# Side-chain swaps in a minibinder against a DUF7742 protein

The binder covers a mostly helical surface of a DUF7742 domain-containing protein from Paracoccaceae. A tyrosine and a pair of cysteines lie along this face among polar and aliphatic side chains, next to a loop bearing histidine and arginine.

Target sequence: MREITQGDIRAAARVMLAHPQDQWQGVMQQMLYQAHCADCCRKALGVVHPRLGNGTLMSVALARQPVSEPLPSDQDYLVAIQAVIAAVLDWRAGRQR

Starting binder, 63 residues: MSERVKEMIEIIKEALKAKPGDPKQLKKLKKLKKEFAKEIKFSPEEMKELEEEFEKLEEELAN

The binder's first helix runs past target Tyr33, Gln34 and His49, while its second lies against target Cys40, Ala44 and Leu45. Every structure and binding outcome here comes from computation rather than experiment. Each round modifies the parent, meaning the best design so far.

## The two contacting helices

Round 1 puts arginine in place of Leu29 on helix 2. Applied to the parent, this swap is predicted to disfavor binding strongly. The leucine only grazes target Leu45, yet the variant cannot be placed reliably on the target. The new charge may disturb the binder's own packing, since that marginal contact hardly explains the loss.

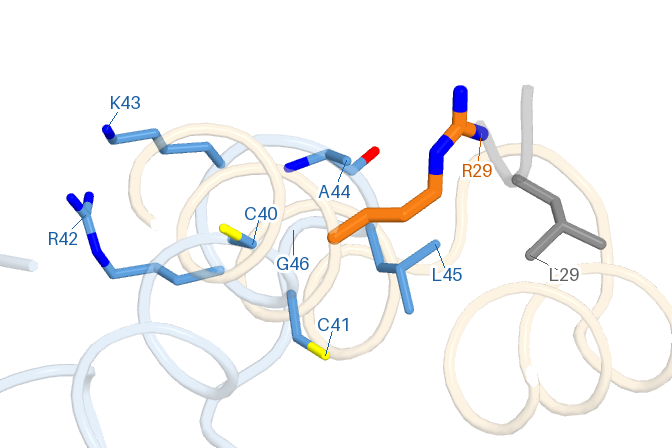
Arginine (orange) in place of Leu29 (gray), overlaid on the parent's pose, with target Cys40 through Gly46 in blue. Here and below, any dashes link polar atoms that lie close in one sampled model; the text goes by what most predictions agree on, which may be fewer bonds.

Round 2 combines glutamate in place of Arg4 with asparagine in place of Phe36. Predicted affinity falls steeply. In the parent, Arg4 on helix 1 engages target Tyr33, and Phe36 on helix 2 covers target Cys37 and Cys40. The variant has no dependable binding geometry, and either the charge reversal or the missing ring could be responsible.

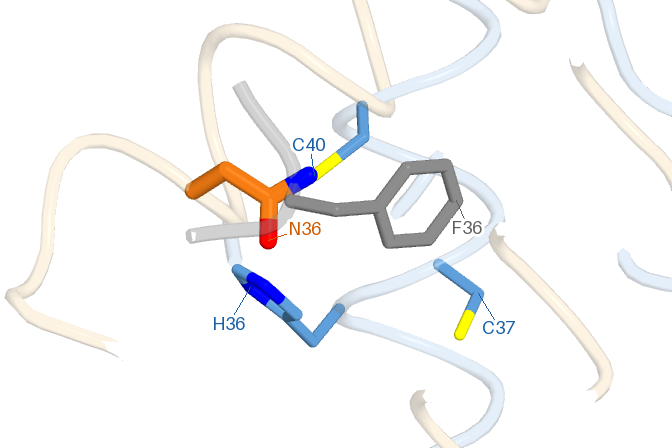
Asparagine in place of Phe36, overlaid on the parent's pose beside target His36, Cys37 and Cys40.

In round 3, with isoleucine in place of Glu7 on helix 1, the design is computed to underperform the parent by far. Glutamate rests against target Tyr33 and Gln34 and hydrogen-bonds to the latter. Isoleucine keeps only the tyrosine contact, suggesting that the glutamine needs a polar partner.

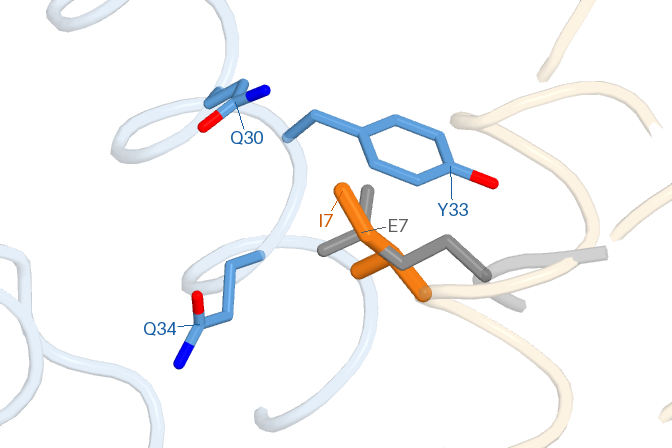
Isoleucine in place of Glu7, with target Gln30, Tyr33 and Gln34.

Round 4 brings arginine in place of Leu16 on helix 1 and phenylalanine in place of Leu29. Modelled binding is lower. Binder Leu16 leans on target Leu45 and binder Leu29 brushes it, whereas neither replacement holds a lasting contact. Losing that nonpolar cover is a plausible cost, though the swaps cannot be judged separately.

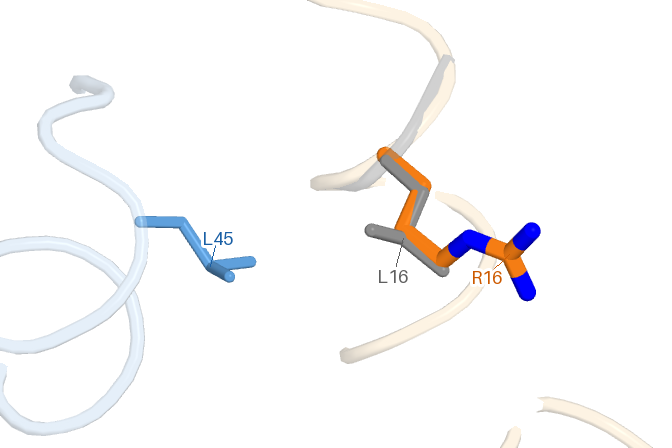
Arginine in place of Leu16, with target Leu45.

Round 5 sets methionine in place of Ile11 on helix 1 and tyrosine in place of Glu35 on helix 2. Together they are predicted to disfavor binding. Methionine keeps target Cys37, Leu52 and the backbone hydrogen bond to His49, but trades packing against that histidine for Tyr33 and Gln34. The new tyrosine stays on target Lys43 and leaves Cys40 for Ala44. Either shift could spoil the fit.

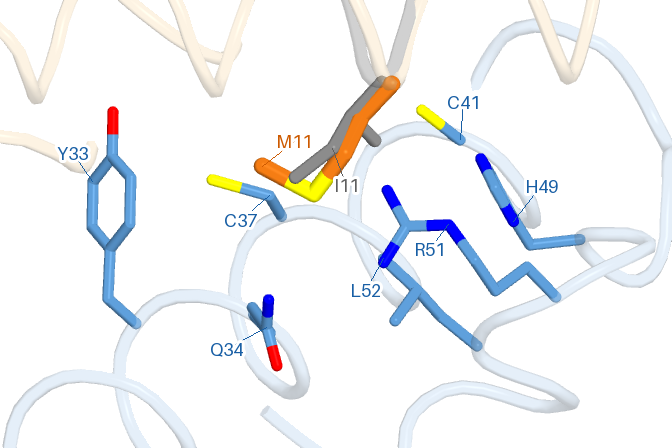
Methionine in place of Ile11, with target Tyr33, Gln34, Cys37, His49 and Leu52.

## Helix 1 around target Tyr33

In round 6, with phenylalanine in place of Arg4, predicted affinity stays about level, and the parent is retained. The ring lies against target Gln29 and Tyr33 without the arginine's backbone hydrogen bond to Tyr33. Binder Lys41 picks up such a bond, while binder Ile40 loses target Tyr33 and His36. The gains and losses appear to cancel.

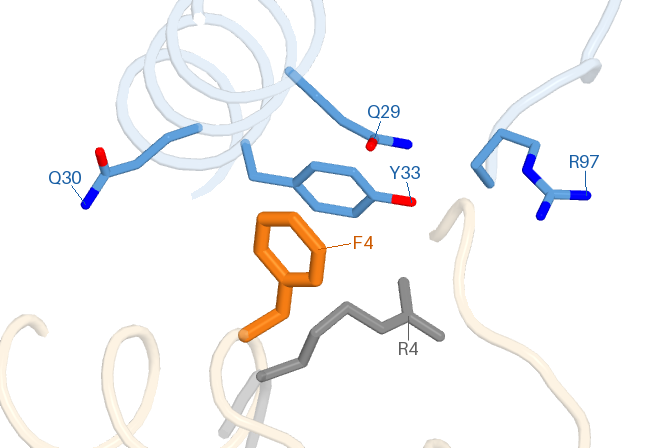
Phenylalanine in place of Arg4, with target Gln29, Gln30, Tyr33 and Arg97.

Round 7 tries leucine in place of Met8. The variant is computed to outperform the parent and replaces it. Packing at this position moves from target Tyr33 to Cys37, whose small, fairly nonpolar side chain may suit a compact, branched neighbor. Elsewhere, binder Glu7 gains a salt bridge to target Arg51, and binder Glu39 adds a backbone hydrogen bond to target His36, so some benefit may be indirect.

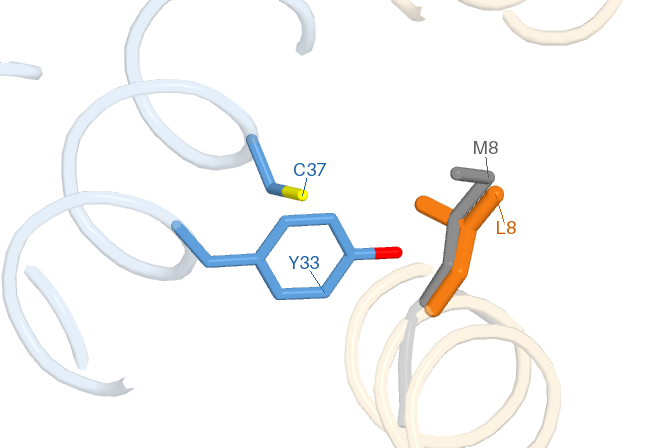
Leucine in place of Met8, with target Tyr33 and Cys37.

Round 8 puts isoleucine in place of Glu7, now alongside Leu8. Expected binding is much lower. Isoleucine touches target Gln30 and Tyr33 but can form neither the hydrogen bond to Gln34 nor the salt bridge to Arg51. The same result in two parents argues against pure hydrocarbon here.

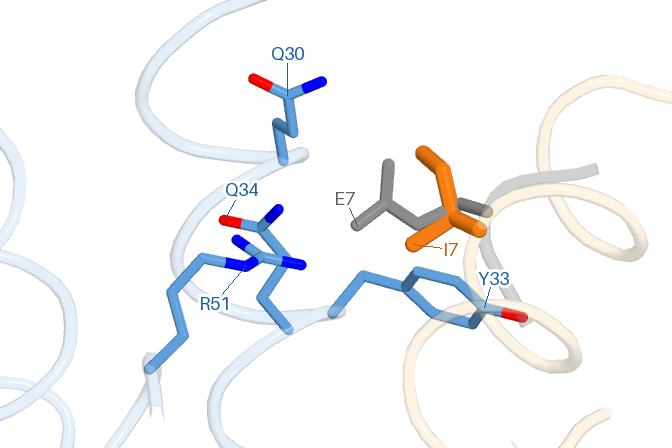
Isoleucine in place of Glu7, with target Gln30, Tyr33, Gln34 and Arg51.

## The binder's loops

Round 9 introduces isoleucine in place of Lys19, in the loop after helix 1. The swap is predicted to favor binding and is carried forward. Lysine skims target Val47, and isoleucine lightly meets both Val47 and Leu45, a nonpolar patch that probably prefers an uncharged neighbor. Binder Ala18 also settles on target Val47, and binder Glu35 gains a salt bridge to target Lys43.

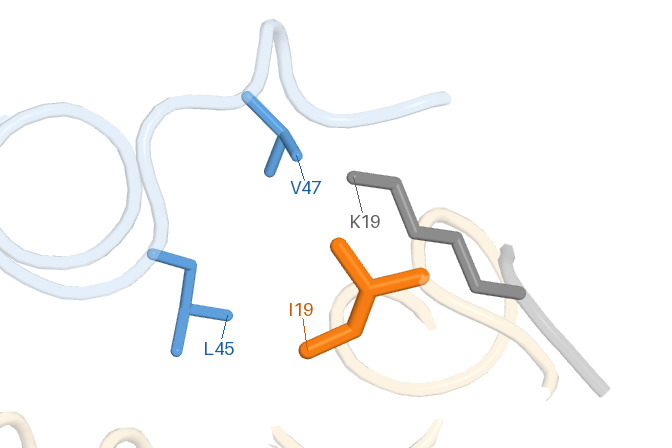
Isoleucine in place of Lys19, with target Leu45 and Val47.

Round 10 has valine in place of Ile40 and methionine in place of Lys41, in the loop after helix 2. Computed affinity falls. The shorter valine scarcely reaches target Tyr33 and His36, where isoleucine sits snugly. Methionine cannot donate lysine's hydrogen bonds to the backbone of target Gly94 and Arg97. Both losses may matter.

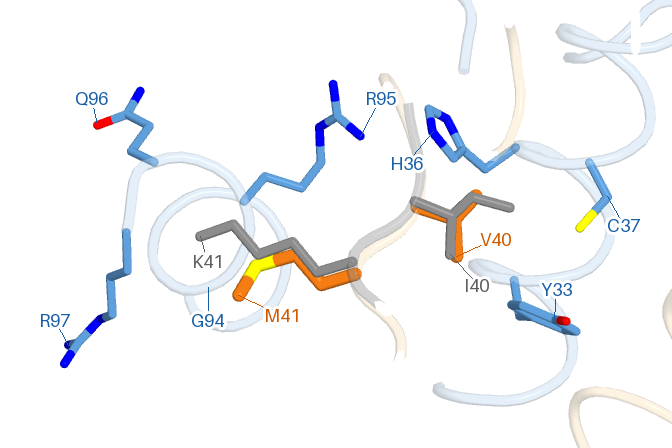
Valine in place of Ile40 and methionine in place of Lys41, with target Tyr33, His36 and Gly94 through Arg97.

## Around the target's cysteines

Round 11 pairs lysine in place of Leu8 with methionine in place of Glu35. This set is predicted to trail the parent by a wide margin. Lysine still meets target Cys37, but brings a charge to a largely nonpolar spot. Methionine keeps target Cys40 and Lys43 and adds Ala44, without the salt bridge. Burying the lysine may be costly, although this round alone cannot assign the blame.

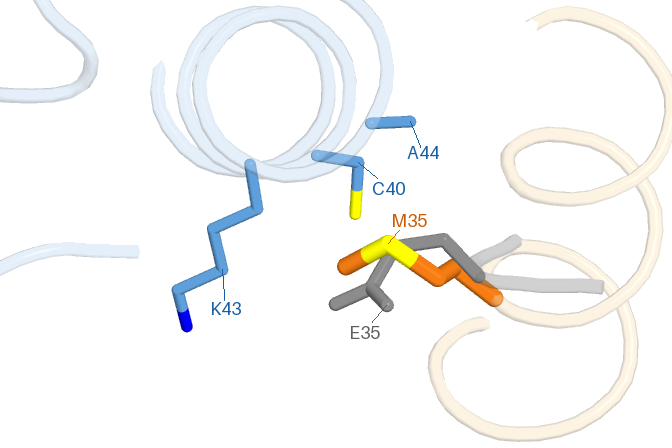
Methionine in place of Glu35, with target Cys40, Lys43 and Ala44.

In round 12, for glutamate in place of Ala15 on helix 1 and glutamine in place of Phe36, modelled binding is far lower. The parent's alanine fits against target Cys41, and its phenylalanine against Cys37 and Cys40. No trustworthy complex emerges for the variant, perhaps because polar groups would have to shed water here with little in return.

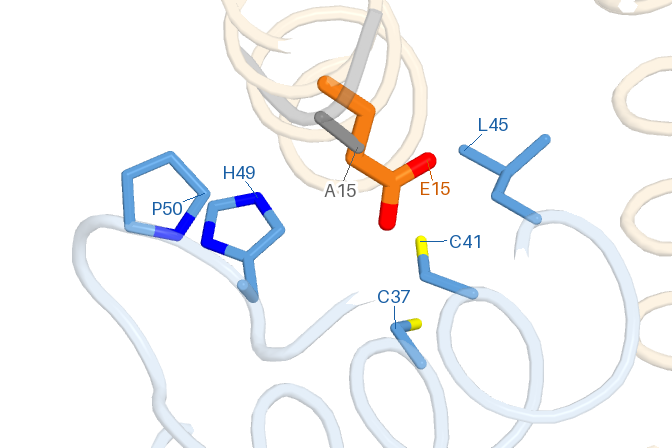
Glutamate in place of Ala15, overlaid on the parent's pose near target Cys37, Cys41, Leu45 and His49.

Round 13 uses methionine in place of Leu32 and aspartate in place of Phe36, both on helix 2. The pair is expected to disfavor binding. Methionine preserves leucine's contacts with target Cys40, Cys41, Ala44 and Leu45, while aspartate holds Cys40 but loses Cys37. The missing ring is the likelier cause, though no variant tests it alone.

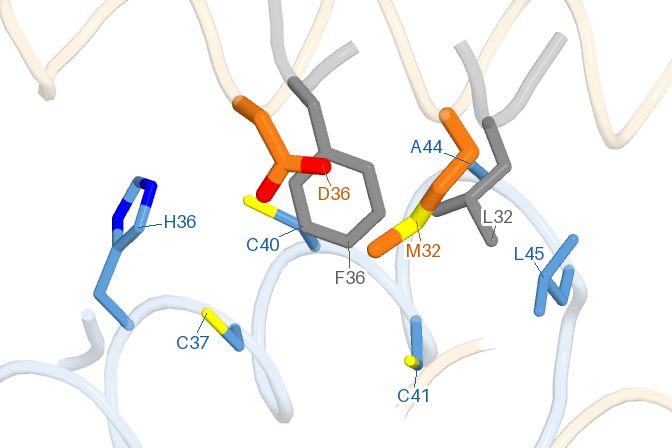
Methionine in place of Leu32 and aspartate in place of Phe36, with target Cys37, Cys40, Cys41, Ala44 and Leu45.

## Along the target helix, from Gln34 to Ala44

In round 14, with tyrosine in place of Glu7, predicted affinity drops. Like glutamate, tyrosine contacts target Tyr33 and hydrogen-bonds to Gln34, so that bond alone seems insufficient. Binder Arg4 loses its backbone hydrogen bond to target Tyr33, and binder Ile40 leaves target His36. The added bulk or lost charge may be responsible.

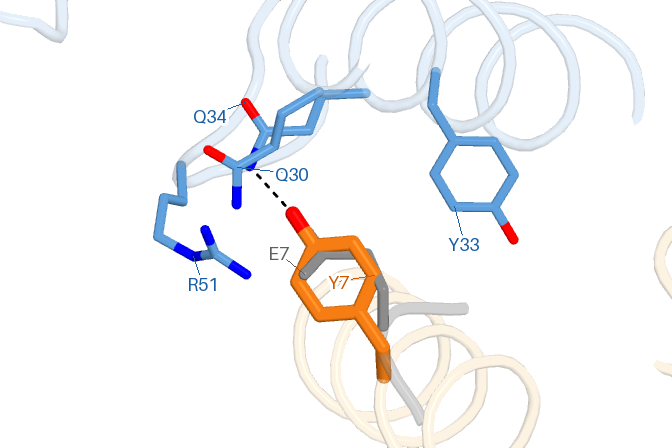
Tyrosine in place of Glu7, with target Gln30, Tyr33, Gln34 and Arg51.

Round 15 tests methionine in place of Glu35 alone. It is computed to roughly match the parent and is not kept. Packing against target Cys40 and Lys43 survives, and the salt bridge appears dispensable. This points to binder Lys8 as the main liability in round 11.

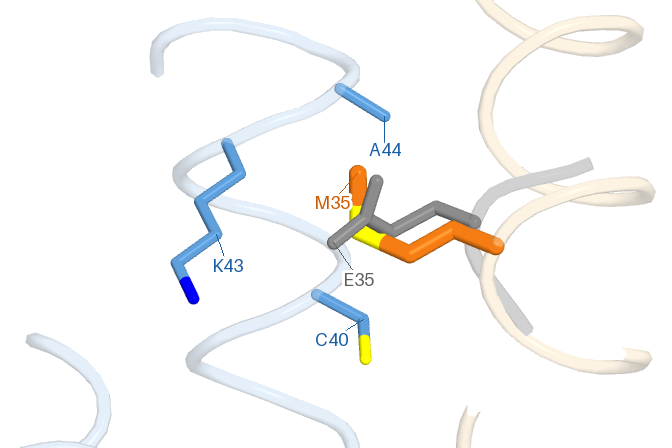
Methionine in place of Glu35, with target Cys40, Lys43 and Ala44.

In round 16, for arginine in place of Lys31 on helix 2, predicted binding is about steady, and the parent stays. Both side chains rest on target Ala44, and arginine adds a hydrogen bond to its backbone. Binder Glu35 meanwhile stops packing against target Lys43, which may offset the new bond.

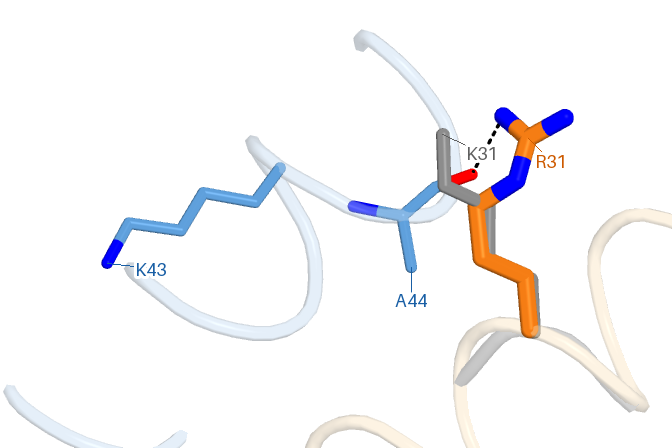
Arginine in place of Lys31, with target Lys43 and Ala44.

Round 17 joins alanine in place of Ile12 on helix 1 with methionine in place of Glu35. The pair is predicted to favor binding, and both swaps are kept. Methionine again lies against target Cys40 and Lys43 without a salt bridge. Because it is neutral alone, the gain seems to require the alanine, by itself or in combination. The contacts do not explain why: neither residue at position 12 steadily touches the target, and binder Leu8 and Ile40 lose target Cys37 and His36, respectively.

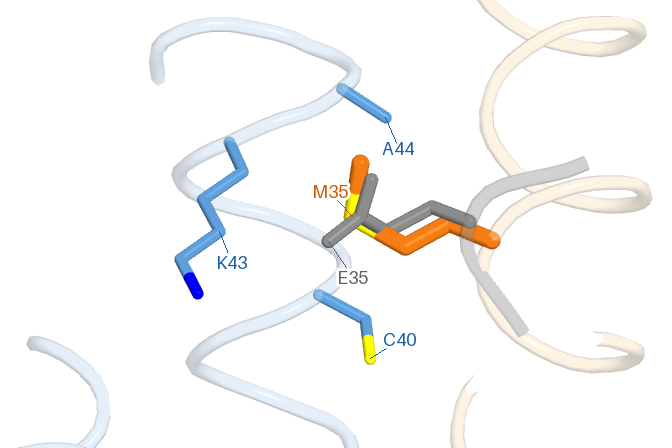
Methionine in place of Glu35, beside target Cys40, Lys43 and Ala44.

## The whole interface

The round 17 design is the best overall, with predicted binding far better than at the start. It carries leucine in place of Met8, alanine in place of Ile12, isoleucine in place of Lys19 and methionine in place of Glu35.

Final binder: MSERVKELIEIAKEALKAIPGDPKQLKKLKKLKKMFAKEIKFSPEEMKELEEEFEKLEEELAN

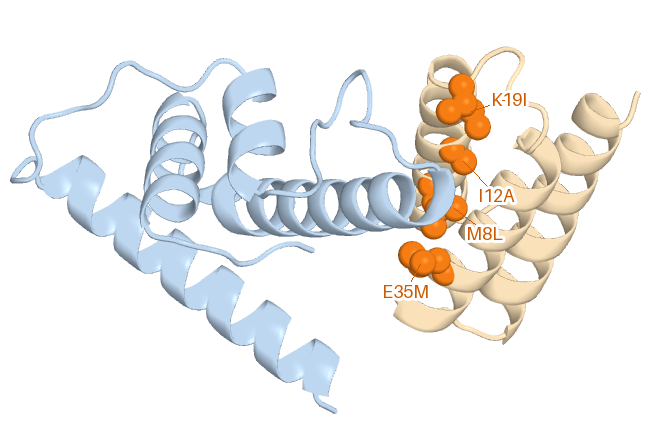
The final complex, with the target pale blue, the binder pale orange and side chains that differ from the start as orange spheres.

The predictions favor a nonpolar center, with binder Ile11, Ala15, Leu32 and Phe36 covering target Cys37, Cys40 and Cys41, although the evidence for these positions comes from paired swaps. Around it they favor leucine at binder position 8, which ends up against target Tyr33, and isoleucine at 19, against target Leu45. A small alanine at 12 is favored, at least alongside Met35.

At the edges, the preferred designs keep binder Glu7 bonded to target Gln34, binder Ile40 against target Tyr33, and binder Lys41 bonded to the backbone of target Gly94 and Arg97. Binder positions 4, 31 and 35 tolerate phenylalanine, arginine and methionine, respectively.

On the binder, the predictions argue against isoleucine or tyrosine at 7, lysine at 8 and arginine at 29. Less directly, they discourage a charge at 15 or 16 and a polar side chain in place of Phe36.